Side-chain changes in an antibody Fv against a BolA family transcriptional regulator

The starting design was an antibody Fv whose heavy chain (HC) and light chain (LC) lay across helix, loop and strand residues of a BolA family transcriptional regulator. All structures and binding outcomes described here were computed, not measured.

Target: MNRIERIKKILFADFEPSRLDLKDHSFKHSGHNNFDGTGMTHLYLQIKSDKFKGKKLIEIHKMINSSIKIEYENGLHSLEIKIINY

Starting design: VH: QVQLQQSGPRLVRPSQTLSLTCAISGDSLSTDLSAWSWIRQSPSRGLEWLGRTFPDSRWNDDYAVSVKSRITVNPDTSRNQFTLQLNSVTPEDTALYYCARRVLDDDDDGRYKHYWGQGTLVTVSS VL: QSALTQPASVSGSPGQSITISCTGTSSDIEYFDSVSWYQQHPDKAPKVLLYEVSRRASGVSSRFSGSKSGNTASLTISGLQAEDQADYHCSSRAWNSPRVFGGGTKLTVL

Co-folded model of the target and the binder:
Amino acid sequence: MNRIERIKKILFADFEPSRLDLKDHSFKHSGHNNFDGTGMTHLYLQIKSDKFKGKKLIEIHKMINSSIKIEYENGLHSLEIKIINY
Amino acid sequence: QVQLQQSGPRLVRPSQTLSLTCAISGDSLSTDLSAWSWIRQSPSRGLEWLGRTFPDSRWNDDYAVSVKSRITVNPDTSRNQFTLQLNSVTPEDTALYYCARRVLDDDDDGRYKHYWGQGTLVTVSS
Amino acid sequence: QSALTQPASVSGSPGQSITISCTGTSSDIEYFDSVSWYQQHPDKAPKVLLYEVSRRASGVSSRFSGSKSGNTASLTISGLQAEDQADYHCSSRAWNSPRVFGGGTKLTVL
Repeated sequence: MNRIERIKKILFADFEPSRLDLKDHSFKHSGHNNFDGTGMTHLYLQIKSDKFKGKKLIEIHKMINSSIKIEYENGLHSLEIKIINY
Repeated sequence: QVQLQQSGPRLVRPSQTLSLTCAISGDSLSTDLSAWSWIRQSPSRGLEWLGRTFPDSRWNDDYAVSVKSRITVNPDTSRNQFTLQLNSVTPEDTALYYCARRVLDDDDDGRYKHYWGQGTLVTVSS
Repeated sequence: QSALTQPASVSGSPGQSITISCTGTSSDIEYFDSVSWYQQHPDKAPKVLLYEVSRRASGVSSRFSGSKSGNTASLTISGLQAEDQADYHCSSRAWNSPRVFGGGTKLTVL
């Protein structure tokens, strides 16, 4: 199971999202990272969840990053997050 | 082609356990991003969601308050099926029972797909 | 005893537009975007028409549309056709609560 598949499974379980899309953007980031050639070090997430209603954007980002903390420990460098309809 | 095929008894006596099975074909019960549910329908109560399970052990199962003390929904990945058990039934549990699947599909712009079994009419009487 | 209120019946003529309402509390309808609509023909399982208030399920005609305002969600069927004669149900889920359904609406096409 690759990193995108693992993260989608975690976010599905933790947030019951109505929309969930996760793309590998590793090739768009020049000059800052040495990529291991397997990819998926820089990801772009789009997500919608009723669990985000009434929460500030910083809190939502903390919730998402907390859910996938293990991936940062195992090679995820960055995650860009778009909260759909925020 | 994903199909949900239901089986189980049509008549159950009061105080006994109602047990229904939903077999999956065309996909695996263990498919990621899926929730598996039981819903029932009666003329007096209409549609009533009963409970759901996730084959991934990370989530707790979730049950309707009205049946929470009597219901269990069990996945069986080895047989590619999931079951409903409802204990201590009464005539008020007479209904048409459906199993259902909701899956988040990567191939369709992250949209959900929905599948329903054919329904099983269960009568609870002496 | 449905948690959501729908009219018991609605009727219309071919070609007209009709709207079916689904009313709940602010946590049922207004605050969350969890409303789904189902079409059910006699002796058939329900079929999902819309979810997330207004998002059409795959293969569903654009004649079916959904919206909400305050505590009321609405299903609108435009260009009414004979095959639209069926029962229509709504459902919603407040966060951390089980999904609940409306009592259903029988649509008759005259």

Numbering is sequential along each chain rather than by an antibody scheme, and residues without a chain label belong to the target. The HC gathered hydrophobic side chains around helical F12 and paired aspartates with K8 and K9. The LC offered carboxylates to R19, K48 and K53, and an arginine from each chain met loop residue E16.

1. The first round combined HC D32→E/LC D33→R/LC R93→H. The original residues formed salt bridges with K9, with K48 and K53, and with E16, respectively. By the model's reckoning, the variant was a weaker binder than the starting design, which was kept. It could not be placed reliably, perhaps because an arginine now faced two lysines.

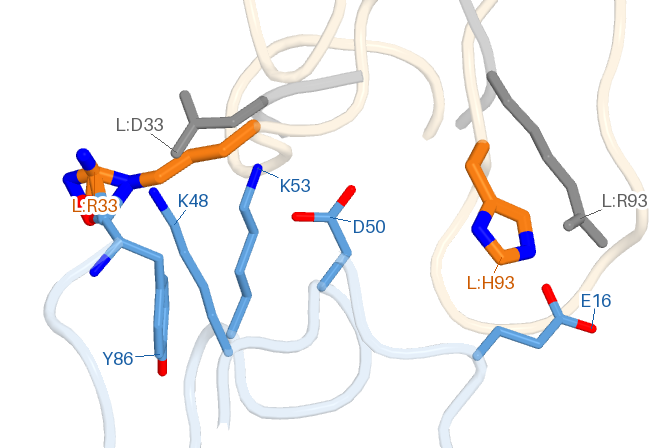
LC D33→R/LC R93→H near E16, K48, D50 and K53, with old side chains gray, new ones orange and target residues blue. Only one of the repeated predictions is pictured each time, with dashes for its possible hydrogen bonds; a bond that most other predictions lack is treated as absent in the text.

2. HC D56→E/LC Y31→R altered a salt-bridge partner of K9 and a ring resting against K53. With these changes, the Fv was predicted to bind about as before, and the starting design stayed. The glutamate preserved the bridge while the arginine only grazed K53, suggesting that the tyrosine's packing was dispensable.

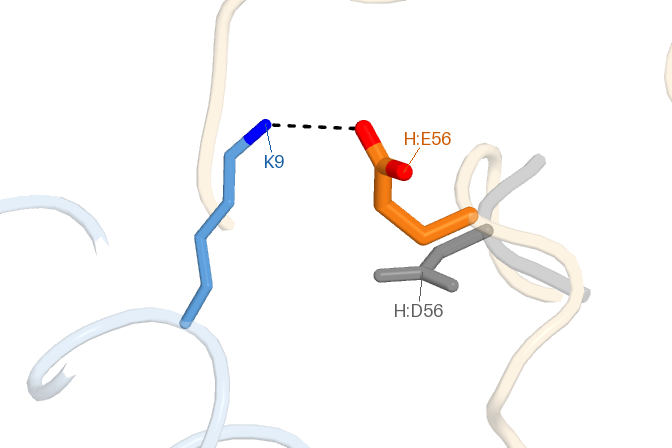
HC D56→E beside K9.

3. In HC D56→E/HC H114→F/LC W95→S, the aspartate had paired with K9, the histidine had no lasting target contact, and the tryptophan had leaned on E16 and K51. The computed verdict was strong stabilization of binding, making this the best design so far. The glutamate kept its bridge, but neither other new residue steadily touched the target. Elsewhere, HC R102 gained a salt bridge to E16, HC N60 a hydrogen bond to D14, and LC D33 packing against K48, while HC W59 and LC R55 stopped packing against A13 and R19. Removing the bulky indole may have let the loops resettle, although no change was tested alone.

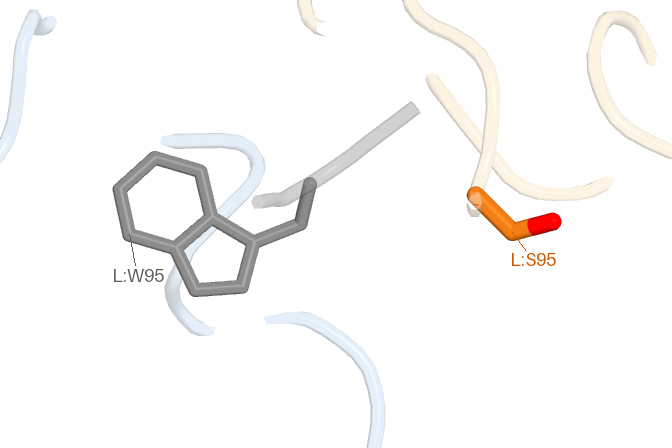
LC W95→S, with the old binder superimposed on the new pose and no target residue near enough to draw.

4. HC D32→S/HC L104→F/LC Y31→R replaced an aspartate bridging K9 near E5, a leucine against L20 and the tyrosine on K53. The model judged this a weaker binder than the best design so far, and it was dropped. The serine made no steady contact, the phenylalanine still met L20, and the arginine brushed K53. These contacts alone did not identify the cause.

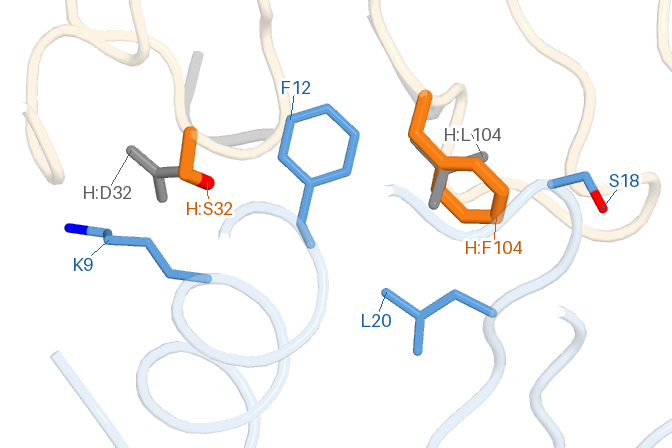
HC L104→F/HC D32→S with K9, F12, S18 and L20.

5. LC D33→Q/LC S34→Y changed the aspartate bridging K48 and K53 and a serine just reaching D50. Once they were replaced, predicted binding was far looser, and the variant was discarded. No dependable pose emerged; lost charge pairing or crowding by the tyrosine could be responsible.

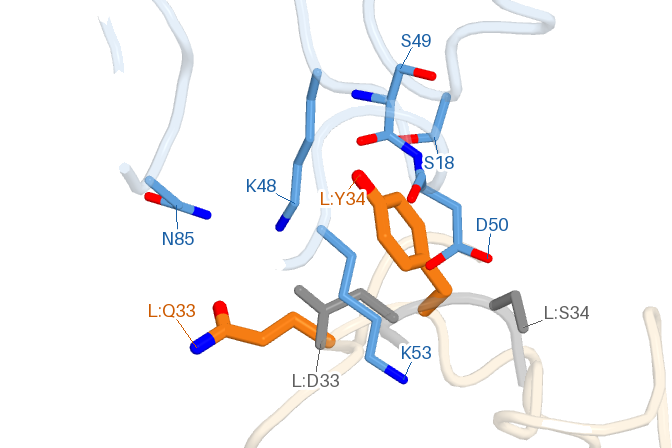
LC D33→Q/LC S34→Y near S18, K48, D50 and K53.

6. Next came LC F32→N/LC Y51→T/LC E52→S. The phenylalanine had covered D50 and K53, the framework tyrosine had skimmed S18, and the glutamate had hydrogen-bonded to S18 and bridged R19 and K48. The set was rejected as strongly destabilizing for modelled binding. Its placement was uncertain, plausibly because serine could not replace a carboxylate engaging three strand residues.

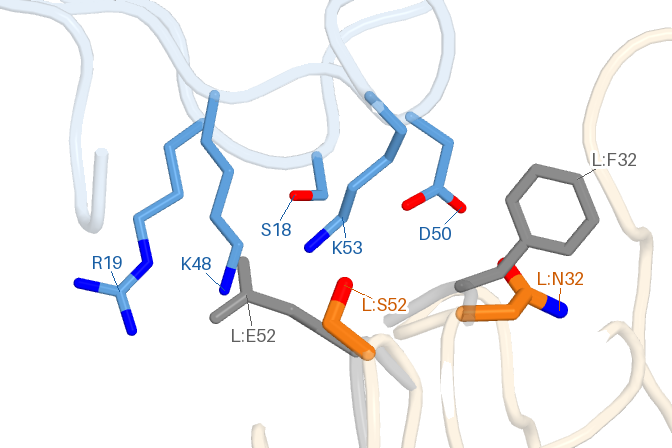
LC E52→S/LC F32→N overlaid on the earlier pose, with S18, R19, K48, D50 and K53.

7. HC L33→Q/HC A35→V/HC D106→I altered a leucine nestled among K8, K9 and F12, an alanine against F12, and the salt-bridge partner of K8. By the model's estimate, the variant bound far more weakly, and it was set aside. No reliable complex was found. Polarity or bulk beside F12 may have disturbed packing, and isoleucine could not pair with lysine.

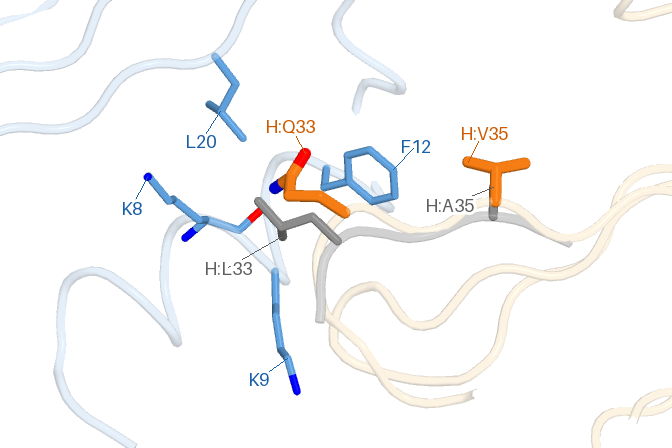
HC L33→Q/HC A35→V overlaid on the earlier pose, with K8, K9, F12 and L20.

8. HC R102→M/LC F32→T/LC R55→K exchanged an arginine bridging E16, the ring on D50 and K53, and an arginine near the similarly charged R19. So altered, the Fv was expected to bind much more loosely and was not retained. Its pose was unresolved, but leaving E16 with one fewer positive partner was a possible cost.

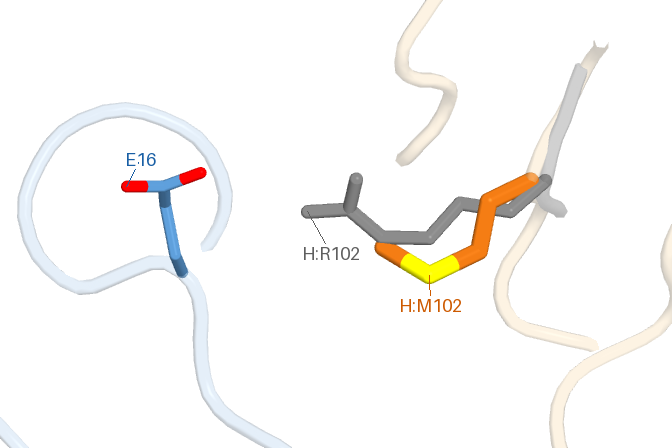
HC R102→M overlaid on the earlier pose, beside E16.

9. HC A35→F/HC Y112→A changed two neighbours of F12; the tyrosine also lay against S18 and hydrogen-bonded to the P17 backbone. The prediction was severe destabilization of binding, and the pair was dropped. The phenylalanine contacted F12 and E16, the alanine held no steady contact, and the pose shifted, losing contacts including the HC N60 hydrogen bond to D14. A ring added at one position apparently could not replace one removed from the other.

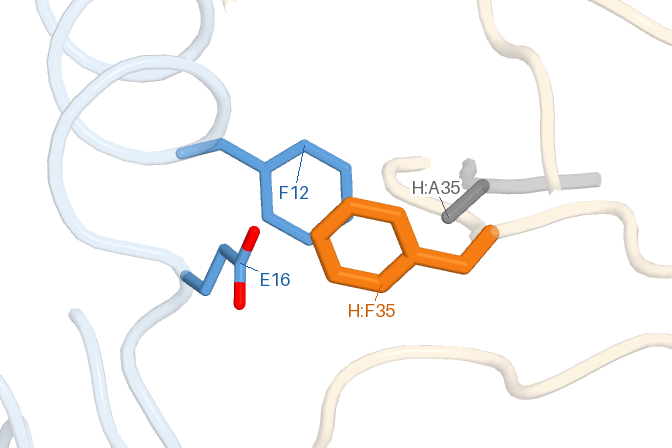
HC A35→F with F12 and E16.

10. HC L33→F/LC Y31→W/LC F32→M replaced the leucine among K8, K9 and F12 and both rings on K53, the second also touching D50. The model rated this a far weaker binder, so it was discarded. No trustworthy pose resulted. Since the replacements were all hydrophobic, shape probably mattered more than polarity.

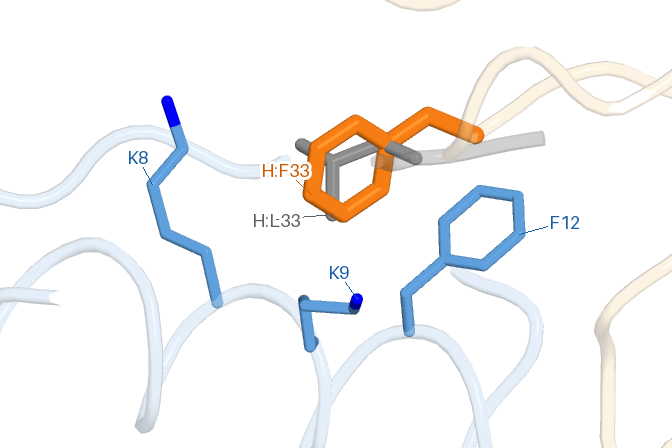
HC L33→F with K8, K9 and F12.

11. HC F54→L/HC Y112→R/LC R93→Y altered a ring spanning F12, A13 and E16, the tyrosine at F12, P17 and S18, and an arginine now only grazing E16 and D50. With these in place, computed binding was far looser, and the best design so far stood. The Fv could not be positioned with confidence, possibly because F12 had lost two aromatic partners.

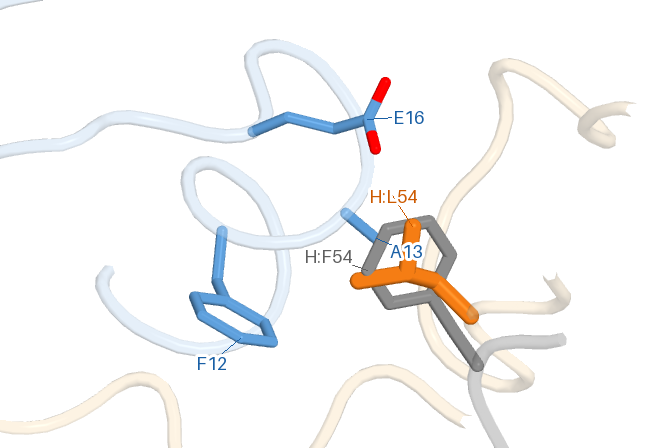
HC F54→L overlaid on the earlier pose, with F12, A13 and E16.

12. HC D32→S/LC Y31→R revisited the aspartate bridging K9 near E5 and the tyrosine on K53. The computed verdict was stabilizing for binding, and this became the best design so far. The new residues only brushed K9 and K53, so contacts explained little, although relief of repulsion from E5 may have helped. Round 4 differed only by HC L104→F, which was therefore unfavourable in this setting, perhaps being too bulky beside L20.

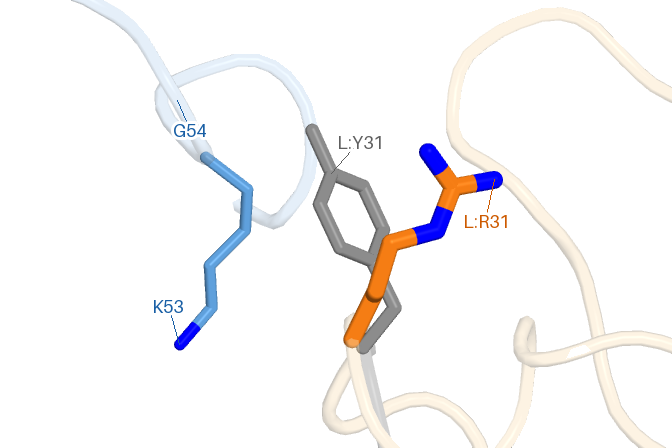
LC Y31→R near K53 and G54.

13. HC W36→L/HC Y112→R replaced a tryptophan without steady target contact and the tyrosine at F12, P17 and S18. By the model's reckoning, binding was far weaker, and neither change was kept. No clear pose emerged. Losing the tyrosine's contacts could explain this, though the tryptophan may also have supported the Fv internally.

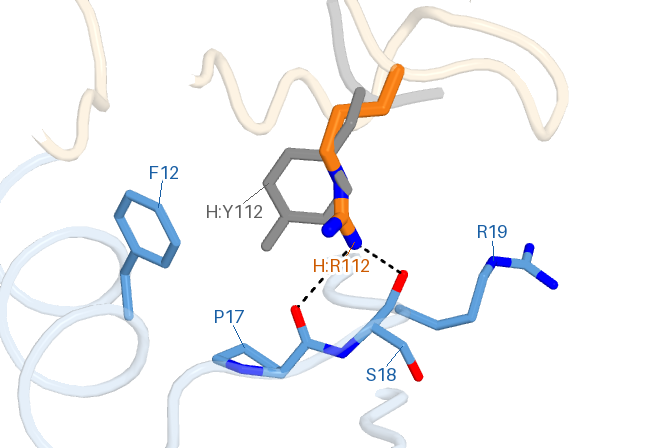
HC Y112→R with F12, P17, S18 and R19.

14. HC W59→G/HC L104→F/HC Y112→R changed a tryptophan skimming D14, the leucine on L20 and that same tyrosine. Once changed, the Fv was predicted to bind far more loosely and was set aside. The glycine made no steady contact, the phenylalanine moved onto F12, and the arginine scarcely reached P17 and S18. The HC D106 bridge to K8 and the LC E52 hydrogen bond to S18 disappeared, suggesting a disturbance across both chains.

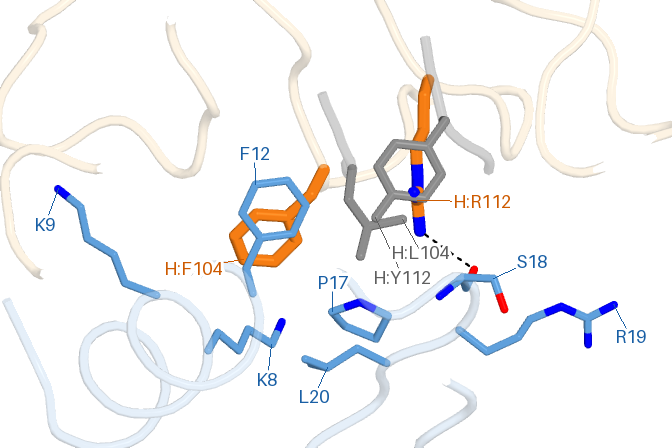
HC Y112→R/HC L104→F with K8, F12, P17, S18 and L20.

15. HC L33→Q/LC S34→H/LC Y51→R altered the leucine among K8, K9 and F12 and two residues lightly touching D50 and S18, respectively. The changes were computed to be strongly destabilizing for binding and were dropped. Placement was unreliable; glutamine may have suited F12 poorly, or the arginine may have been repelled by nearby R19.

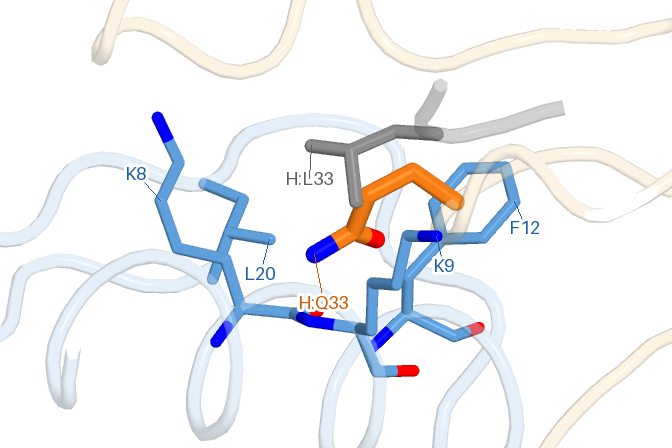
HC L33→Q overlaid on the earlier pose, with K8, K9, F12 and L20.

16. HC W59→G/HC R102→M/HC Y112→R replaced the tryptophan near D14, an arginine bridging E16 and the tyrosine at F12, P17 and S18. The model ranked this binder far below the best design so far, which stayed. No credible pose was obtained, plausibly because adjacent holds on E16 and P17 were removed together.

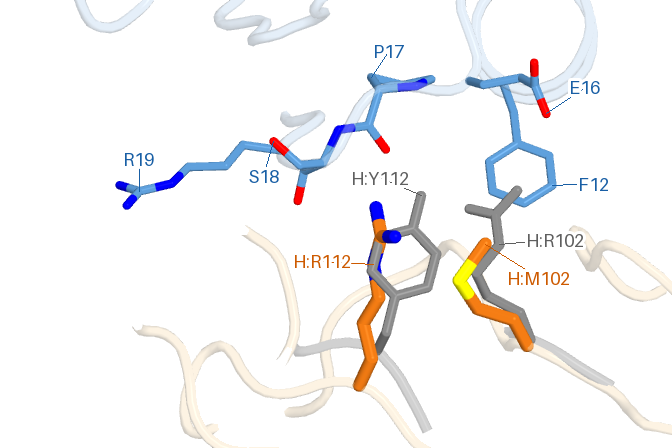
HC Y112→R/HC R102→M overlaid on the earlier pose, with F12, E16, P17 and S18.

17. HC F54→Y/HC D106→T/HC Y112→R changed both aromatic partners of F12 and the aspartate bridging K8. With them replaced, expected binding was much looser, and the variant was rejected. The Fv sat differently: the new tyrosine met F12, but the threonine reached D50 and K53 and the arginine bridged E16. These contacts apparently did not compensate for the lost arrangement.

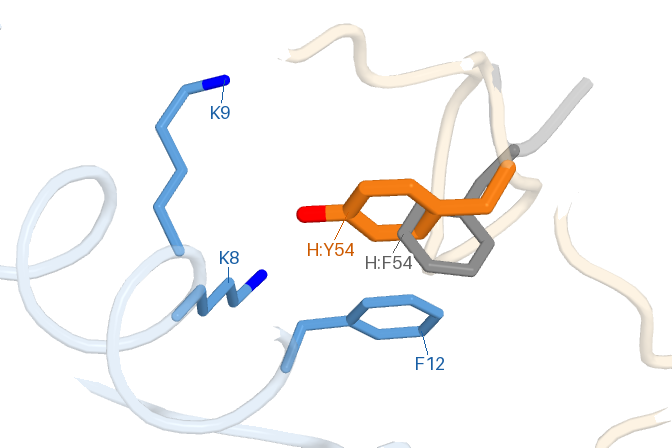
HC F54→Y with K8, K9 and F12, the old binder superimposed on the new pose.

The best design overall came from round 12 and carried HC D32→S/HC D56→E/HC H114→F/LC Y31→R/LC W95→S. It had a confidently modelled interface and was predicted to bind far better than the start.

Final design: VH: QVQLQQSGPRLVRPSQTLSLTCAISGDSLSTSLSAWSWIRQSPSRGLEWLGRTFPESRWNDDYAVSVKSRITVNPDTSRNQFTLQLNSVTPEDTALYYCARRVLDDDDDGRYKFYWGQGTLVTVSS VL: QSALTQPASVSGSPGQSITISCTGTSSDIERFDSVSWYQQHPDKAPKVLLYEVSRRASGVSSRFSGSKSGNTASLTISGLQAEDQADYHCSSRASNSPRVFGGGTKLTVL

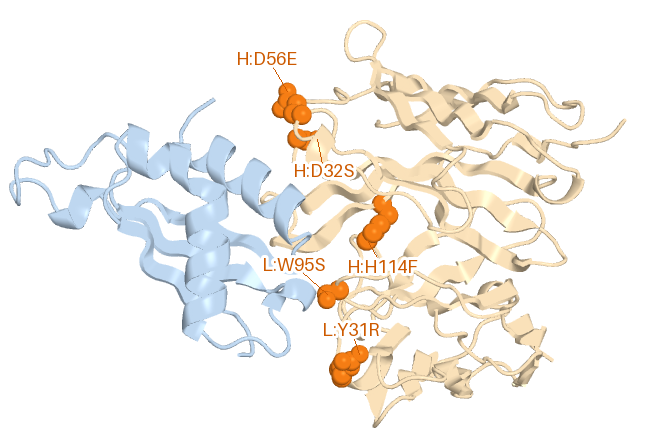
The whole final complex, with the target pale blue, the binder pale orange and side chains differing from the start as orange spheres.

The predictions favoured a closely fitted hydrophobic surround for F12: leucine at HC 33, alanine at HC 35, phenylalanine at HC 54, and tyrosine at HC 112, which also bonded to the P17 backbone. Leucine was preferred to phenylalanine at HC 104, against L20. Around this core they favoured complementary charge, with HC R52 and HC R102 at E16, HC D106 at K8, HC E56 at K9, and LC D33 and LC E52 across R19, K48 and K53. Small serines were accommodated at HC 32 and LC 95. Because changes came in groups, most individual preferences remain inferences, but the predictions argued against combinations that removed HC Y112, added bulk or polarity around F12, or neutralized or reversed these paired charges.